The nanobody covers a patch of a predicted ester cyclase from Halobacteria where the C-terminal helix, with its leucines and arginines, meets a leucine-bearing loop, a histidine-bearing helix and neighbouring strands. All structures and binding outcomes here are computed by a model, and none has been measured. Numbering runs sequentially along each chain, without an antibody scheme.

Target: MIIPENERLVRDFVADVLNDKRYDAITEYCHEDVVMHRPGDVDEVGLDAYIEHYRHLHRAFPDFHATIEDALADGDRVGLRLALTGTHEGELLGRAPTGTSVSFSAQIIYRLSDGRIAEEWHESDRLGLLRQLSAL

Starting nanobody: QVQLQESGGGLVQAGGSLRLSCVASGRGSNIDLIVWFRQAPGKERKFVAAIEVGNTILAESVKGRFTISRDNAKNTVHLQMNSLKPEDTAVYYCHSDPFGSGRSYWGKGTQVTVSS

A model of the two together, with the target as the first chain:
């Protein structure tokens, strides 16, 4: 099976950065002015913001793991559906560490330019995550 | 930098109602996810309710009595508290965490006291 080059790059990014926590690799996968679009119309720009995003995520879940459930590539875009797991060991969403094992989903669309990530649009099930952390 | 301000607390008789407001202001203050917590003296903060663009959740202890809503034009979230009980007595805080920023924003809190 032939996987499009952009999809391969994004799959390698998930493996190296999200799962293997190689923050130094972010400078190789992403443009210097990479844009992270967040819910609520709050964009963050640049490698430092992108690195801090994953550092924060991994502080909250040191055993964080992302499984790619679906991947679609079309032109300069790659879309992923992710299943995310981890154990809540750092402050997140107003909650001190609970020790709870969680499972939640995310969808990310990446735009690539010249073999590097230029933009991402991220949505995740934050209310579902908060529900799991609140032991309701 | 985001600033959150709660209002609407006060003293109320059991069975009464209060409406809390959380107003977000400052740079990047577009309300995305707002969480209400409450803290009674000497107790850990407890989750009460959360709201994002199209979805809400409520703690089991307040379902049927509390509702949460947003007014995007005023960048405000409201917590409507009905059928109040003495055990609802606490300082109520609103909280925002722009996911991935590494920062938590907390209001200063508003006191709710429910007398029997």
């Amino acid at each position: 099976m032939i996987i499009p080059e952009n999809e391969r790059l994004v799959r390698d990014f998930v493996a190296d950065v999200l799962n293997d926590k190689r923050y130094d690799a972010i400078t190789e996968y992403c443009h210097e002015d990479v844009v992270m679009h967040r819910p609520g119309d709050v964009d963050e720009v640049g490698l430092d913001a992108y690195i801090e995003h994953y550092r924060h995520l991994h502080r909250a879940f040191p055993d964080f793991h992302a499984t790619i459930e679906d991947a679609l590539a079309d032109g300069d875009r790659v879309g992923l559906r992710l299943a995310l797991t981890g154990t809540h060991e750092g402050e997140l969403l107003g909650r001190a560490p609970t020790g709870t094992s969680v499972s939640f989903s995310a969808q990310i669309i990446y735009r690539l330019s010249d073999g590097r990530i230029a933009e991402e649009w991220h949505e995740s099930d934050r209310l579902g995550l908060l529900r799991q952390l609140s032991a309701l | 930098q985001v600033q959150l301000q709660e209002s609407g607390g006060g003293l109320v008789q059991a069975g009464g109602s209060l409406r809390l407001s959380c107003v977000a202001s400052g740079r990047g203050s577009n309300i995305d996810l707002i969480v209400w917590f409450r803290q009674a003296p000497g107790k850990e903060r407890k989750f009460v309710a959360a709201i994002e663009v199209g979805n809400t959740i409520l703690a089991e202890s307040v379902k049927g009595r509390f509702t949460i809503s947003r007014d995007n034009a005023k960048n405000t979230v409201h917590l409507q508290m009905n059928s109040l009980k003495p055990e609802d007595t606490a300082v109520y805080y609103c909280h925002s965490d722009p996911f991935g920023s590494g920062r938590s924003y907390w209001g200063k809190g508003t006191q709710v006291t429910v007398s029997s």

At the outset, binder D32 and E52 form salt bridges with target R126, while L33 and the CDR3 residue F99 lie against it. Binder V35, F47 and I57 gather around target L130, and binder F37, H95 and W106 meet the target loop at G94. Each variant is made from the incumbent, the best design so far.

Predicted affinity following N55->R/I57->L turns out higher, and both CDR2 replacements are kept. Binder N55 only grazes target L127, whereas the longer, positive arginine forms a salt bridge with target D125. The new leucine keeps target L127 and R131 and trades L130 for L136. The charge pair is a plausible source of the gain, but the two replacements are not tested separately.

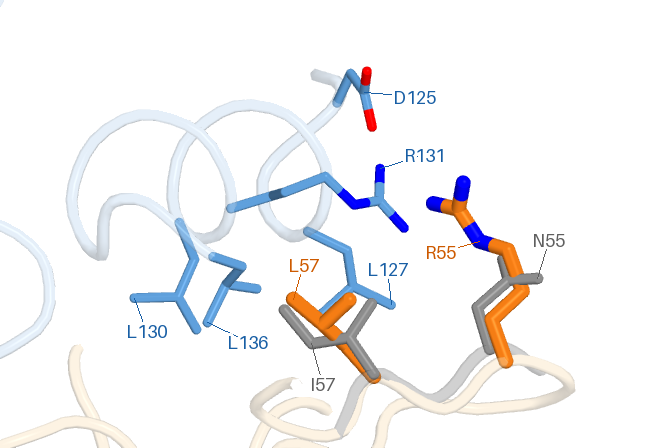
I57->L and N55->R near target D125, L127 and R131, with old side chains gray, new ones orange and target residues blue. Only one of the repeated predictions is pictured each time, with dashes for its possible hydrogen bonds; only those that persist from model to model count as bonds in the text.

For F99->W, the predicted verdict is a roughly equivalent binder, so the incumbent stays. The larger ring leaves target H53 and reaches target L57, L92, F104 and L129, keeping H122, R126 and the backbone hydrogen bond to R38. There is evidently room for either aromatic, and the added hydrophobic contact brings no clear benefit.

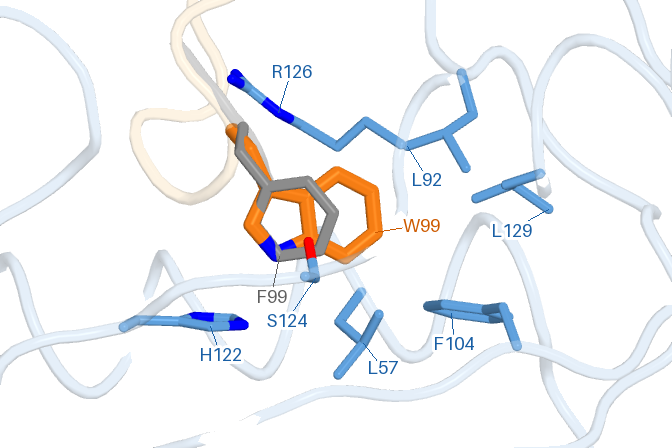
F99->W among target L57, L92, F104, H122, R126 and L129.

Set against the incumbent, I31->D/G100->Y comes out ahead in modelled affinity and takes its place. Binder position 31, previously without a steady partner, gains a salt bridge to target R126. Y100 retains glycine's backbone hydrogen bond to target H53, adds one to S124, and lays its ring against H53, L92, L93, R126 and L129. Together these seem to outweigh the loss of binder E52's salt bridge and H95's hydrogen bond.

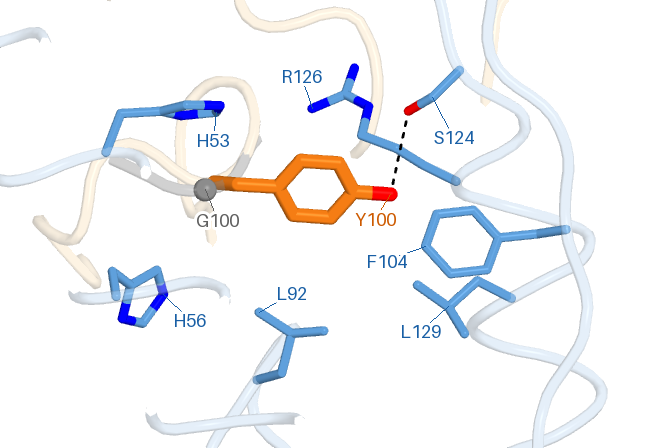
G100->Y with target H53, L92, S124, R126 and L129.

H95->E/G102->H produces looser predicted binding and is dropped. Binder H95 rests on target L93 and G94, where glutamate finds no lasting contact. H102 does engage target E52 and H56, but the nanobody shifts, its F37 slides from target G94 and R95 to L93, and its D31 loses target R126. A carboxylate may suit that loop poorly, though either replacement could drive the movement.

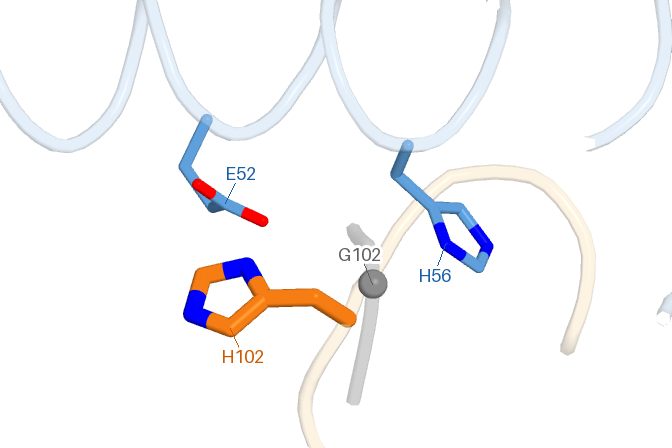
G102->H beside target E52 and H56.

Computed affinity after D31->S/L57->D is lower, leaving the incumbent in place. Serine gives up the salt bridge to target R126. Binder D57 gains one to target R131, but loses L136 and puts a charge against L127. The new ion pair probably cannot repay the lost one and the poorer hydrophobic match along the helix.

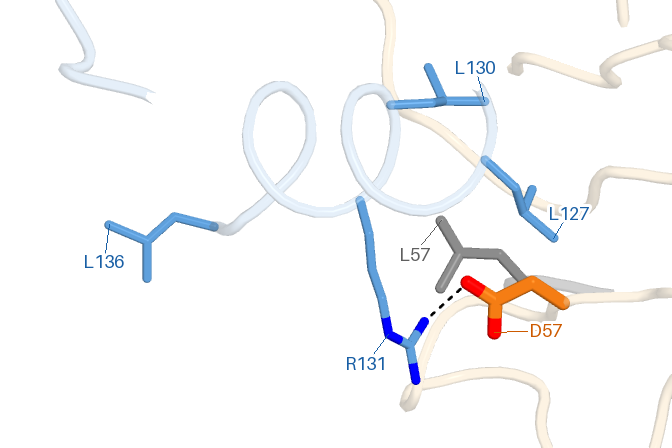
L57->D with target L127, L130, R131 and L136.

D32->K is judged about equivalent in predicted binding and is not carried forward. Lysine loses the salt bridge to target R126 and finds no stable partner, while binder E52 regains its own bridge to that arginine. This exchange may be why a charge reversal costs so little: another acid is available to take over.

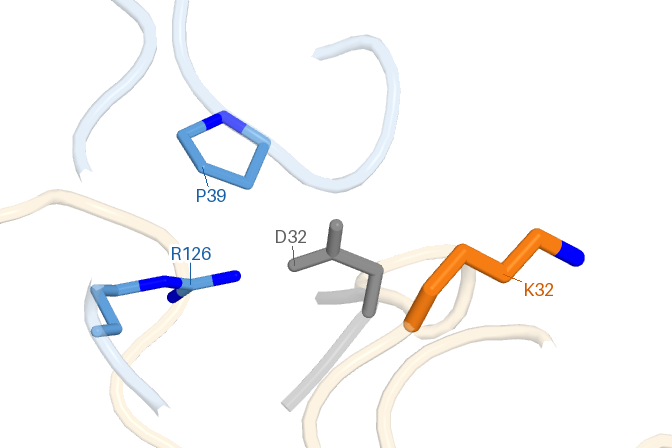
D32->K near target P39 and R126.

The expected affinity of D97->K/Y100->Q falls far behind that of the incumbent, which stays. Binder position 97 swaps a hydrogen bond to target H56 for a salt bridge to D41. Glutamine bonds to target R38 but reproduces none of tyrosine's packing around L92, L93, R126 and L129, and the nanobody settles differently. Losing the ring is a likely cause, although the charge reversal may share the blame.

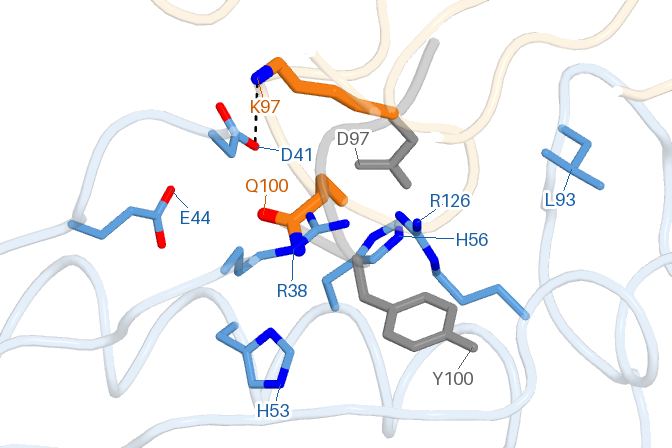
Y100->Q and D97->K with target R38, D41, H53, H56 and R126.

P98->D produces tighter modelled binding and becomes the incumbent. Proline only brushes target R126; D98 hydrogen-bonds through its backbone to target H56 and also bonds to the backbone of L93. Its neighbours rearrange too. Binder D97 leaves target H56 for a salt bridge with R126, F99 reaches target L57, and Y100 now lies against target R38, P39, H122 and R126. This single replacement earns the credit, perhaps because removing proline frees the backbone and restores an amide hydrogen, letting CDR3 seat differently.

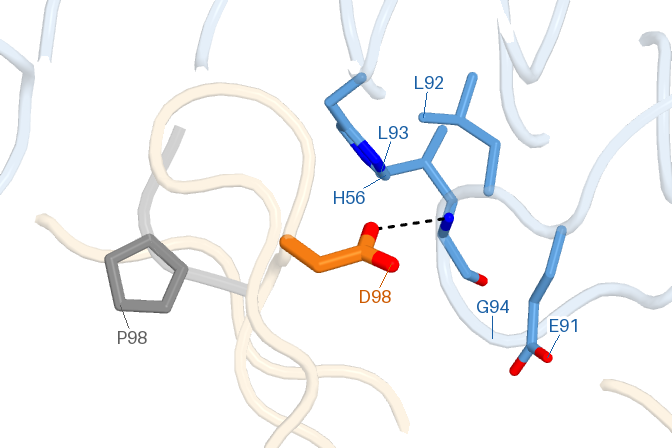
P98->D, with the old binder laid onto the new pose, near target H56, L92, L93 and G94.

Predicted affinity following A50->M/Y100->I turns out far lower, and the pair is discarded. The nanobody can no longer be placed reliably, so there are no new contacts to interpret. Methionine might crowd target L127 and L130, which alanine just reaches, and isoleucine lacks tyrosine's ring and hydroxyl, but both explanations are conjecture.

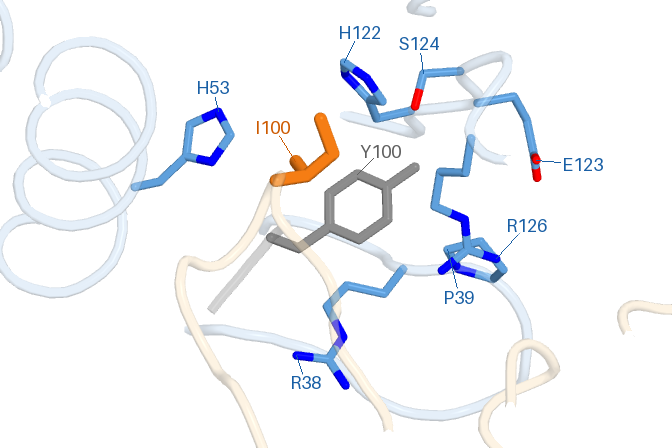
Y100->I with target R38, P39, H53, H122, S124 and R126.

For S29->A/Y100->V, the computed verdict is an impaired binder, and the incumbent stands. Neither residue at binder position 29 holds a contact. Valine leaves tyrosine's site for target E44, A49, E52 and H53. Meanwhile, binder D97 loses its bridge to target R126, and D98 its bond to target H56. I suspect that the small branched side chain cannot hold CDR3 in place.

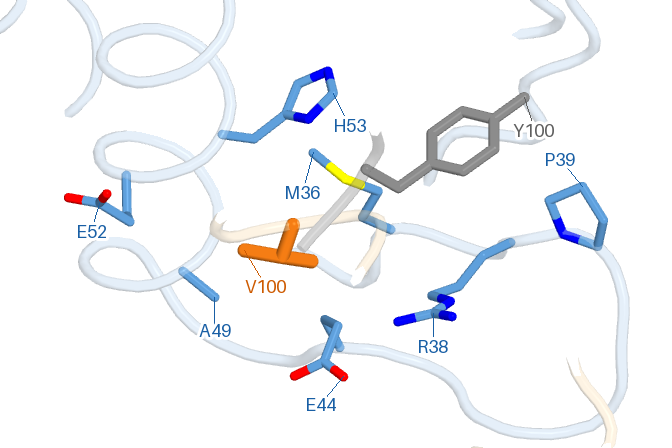
Y100->V near target R38, E44, A49, E52 and H53.

L57->M comes out about even with the incumbent in predicted affinity, so leucine stays. Methionine keeps target L130 and R131 and adds L127, while binder D97 loses some packing against target R126. This face of the helix seems to accept either aliphatic side chain.

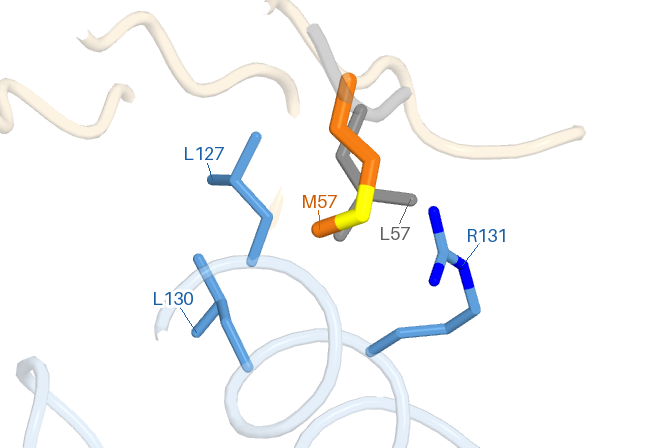
L57->M against target L127, L130 and R131.

L58->Y produces essentially equivalent modelled binding and is not retained. Leucine has no persistent target contact, and tyrosine merely skims target L136. Binder F47 and L57 also pick up that terminal residue, suggesting that extra contact at the very end of the chain is worth little.

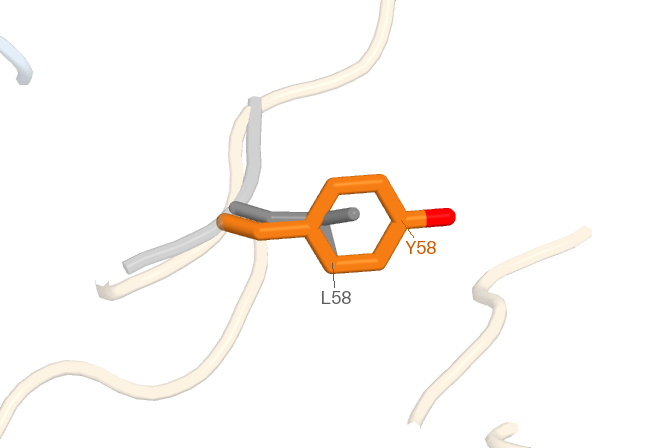
L58->Y, with no target residue close enough to be drawn.

Expected affinity after E52->T/S101->T is lower, and neither is kept. Binder T52 still touches target L127 but cannot supply glutamate's salt bridge to R126. T101 rests against target E44, where serine only grazes R38. Binder D97 and D98 also lose their links to target R126 and H56. Taking acidic partners away from the arginine is a reasonable explanation, though the replacements' effects are not separated.

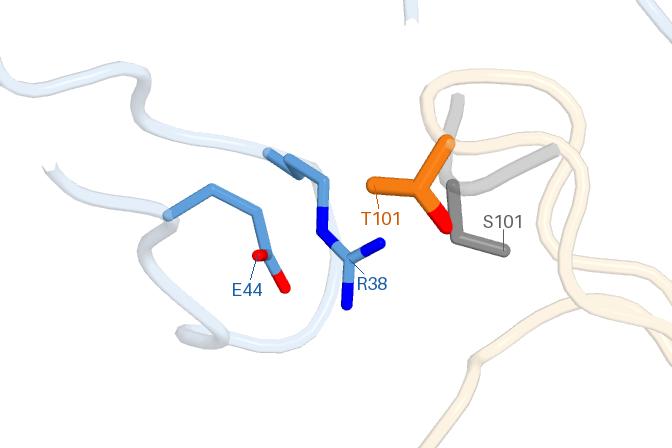
S101->T beside target R38 and E44.

L33->N/L57->F is predicted to be a severely impaired binder, so the incumbent holds. Asparagine largely withdraws the packing that binder L33 gives target R126, while phenylalanine touches target L127 and R131 but misses L130. Binder D97 loses target R126, and D98 leaves target H56 to pair with R38, uncomfortably near the like charge of E44. Poorer packing at either replaced position could be unsettling CDR3.

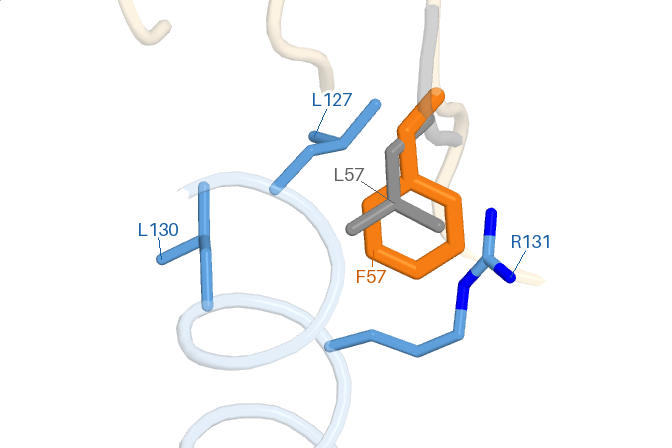
L57->F against target L127, L130 and R131.

G28->T/S104->Q comes out behind the incumbent in computed affinity and is set aside. Binder position 28 hardly meets target V42 either way, while Q104 gains packing and a hydrogen bond with target E91 that serine lacks. Yet binder D97 and D98 again lose target R126 and H56. That rearrangement probably outweighs the new bond, although the local contacts do not explain why it occurs.

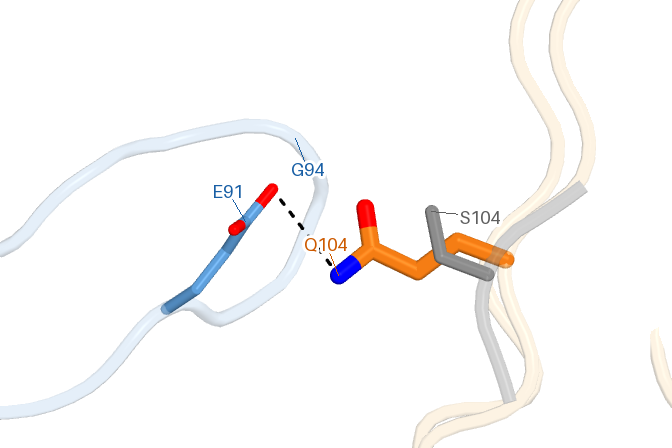
S104->Q near target E91 and G94.

The best design overall carries I31->D/N55->R/I57->L/P98->D/G100->Y. It is predicted to bind far better than the starting nanobody, and its interface is modelled with confidence.

Final nanobody: QVQLQESGGGLVQAGGSLRLSCVASGRGSNDDLIVWFRQAPGKERKFVAAIEVGRTLLAESVKGRFTISRDNAKNTVHLQMNSLKPEDTAVYYCHSDDFYSGRSYWGKGTQVTVSS

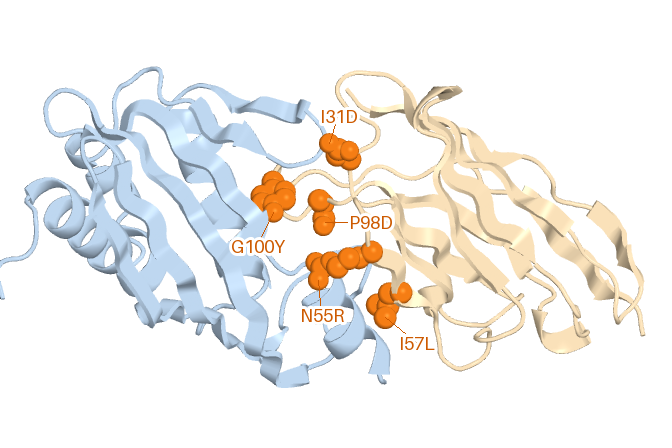
The whole final complex, with the target pale blue, the binder pale orange and side chains that differ from the start as orange spheres.

The predictions favor a binder that surrounds target R126 with both acids and nonpolar surface: E52 and D97 supply the charge, and L33, F99 and Y100 the packing. CDR3 does best with an aromatic at 99, tyrosine at 100 and aspartate in place of proline at 98, where it links target H56 and L93. Along the C-terminal helix, the favored arrangement has binder R55 facing target D125 and leucine or methionine at binder position 57, with V35 and F47 covering target L130. Binder F37, H95 and W106 hold the target loop around G94.

The predictions discourage glutamine, isoleucine or valine at binder position 100, aspartate or phenylalanine at 57, asparagine at 33, glutamate at 95 and removal of the acid at 52, though each is tested only alongside another replacement. New contacts at the rim offer little expected benefit, particularly when they come at the cost of CDR3's hold on target R126 and H56.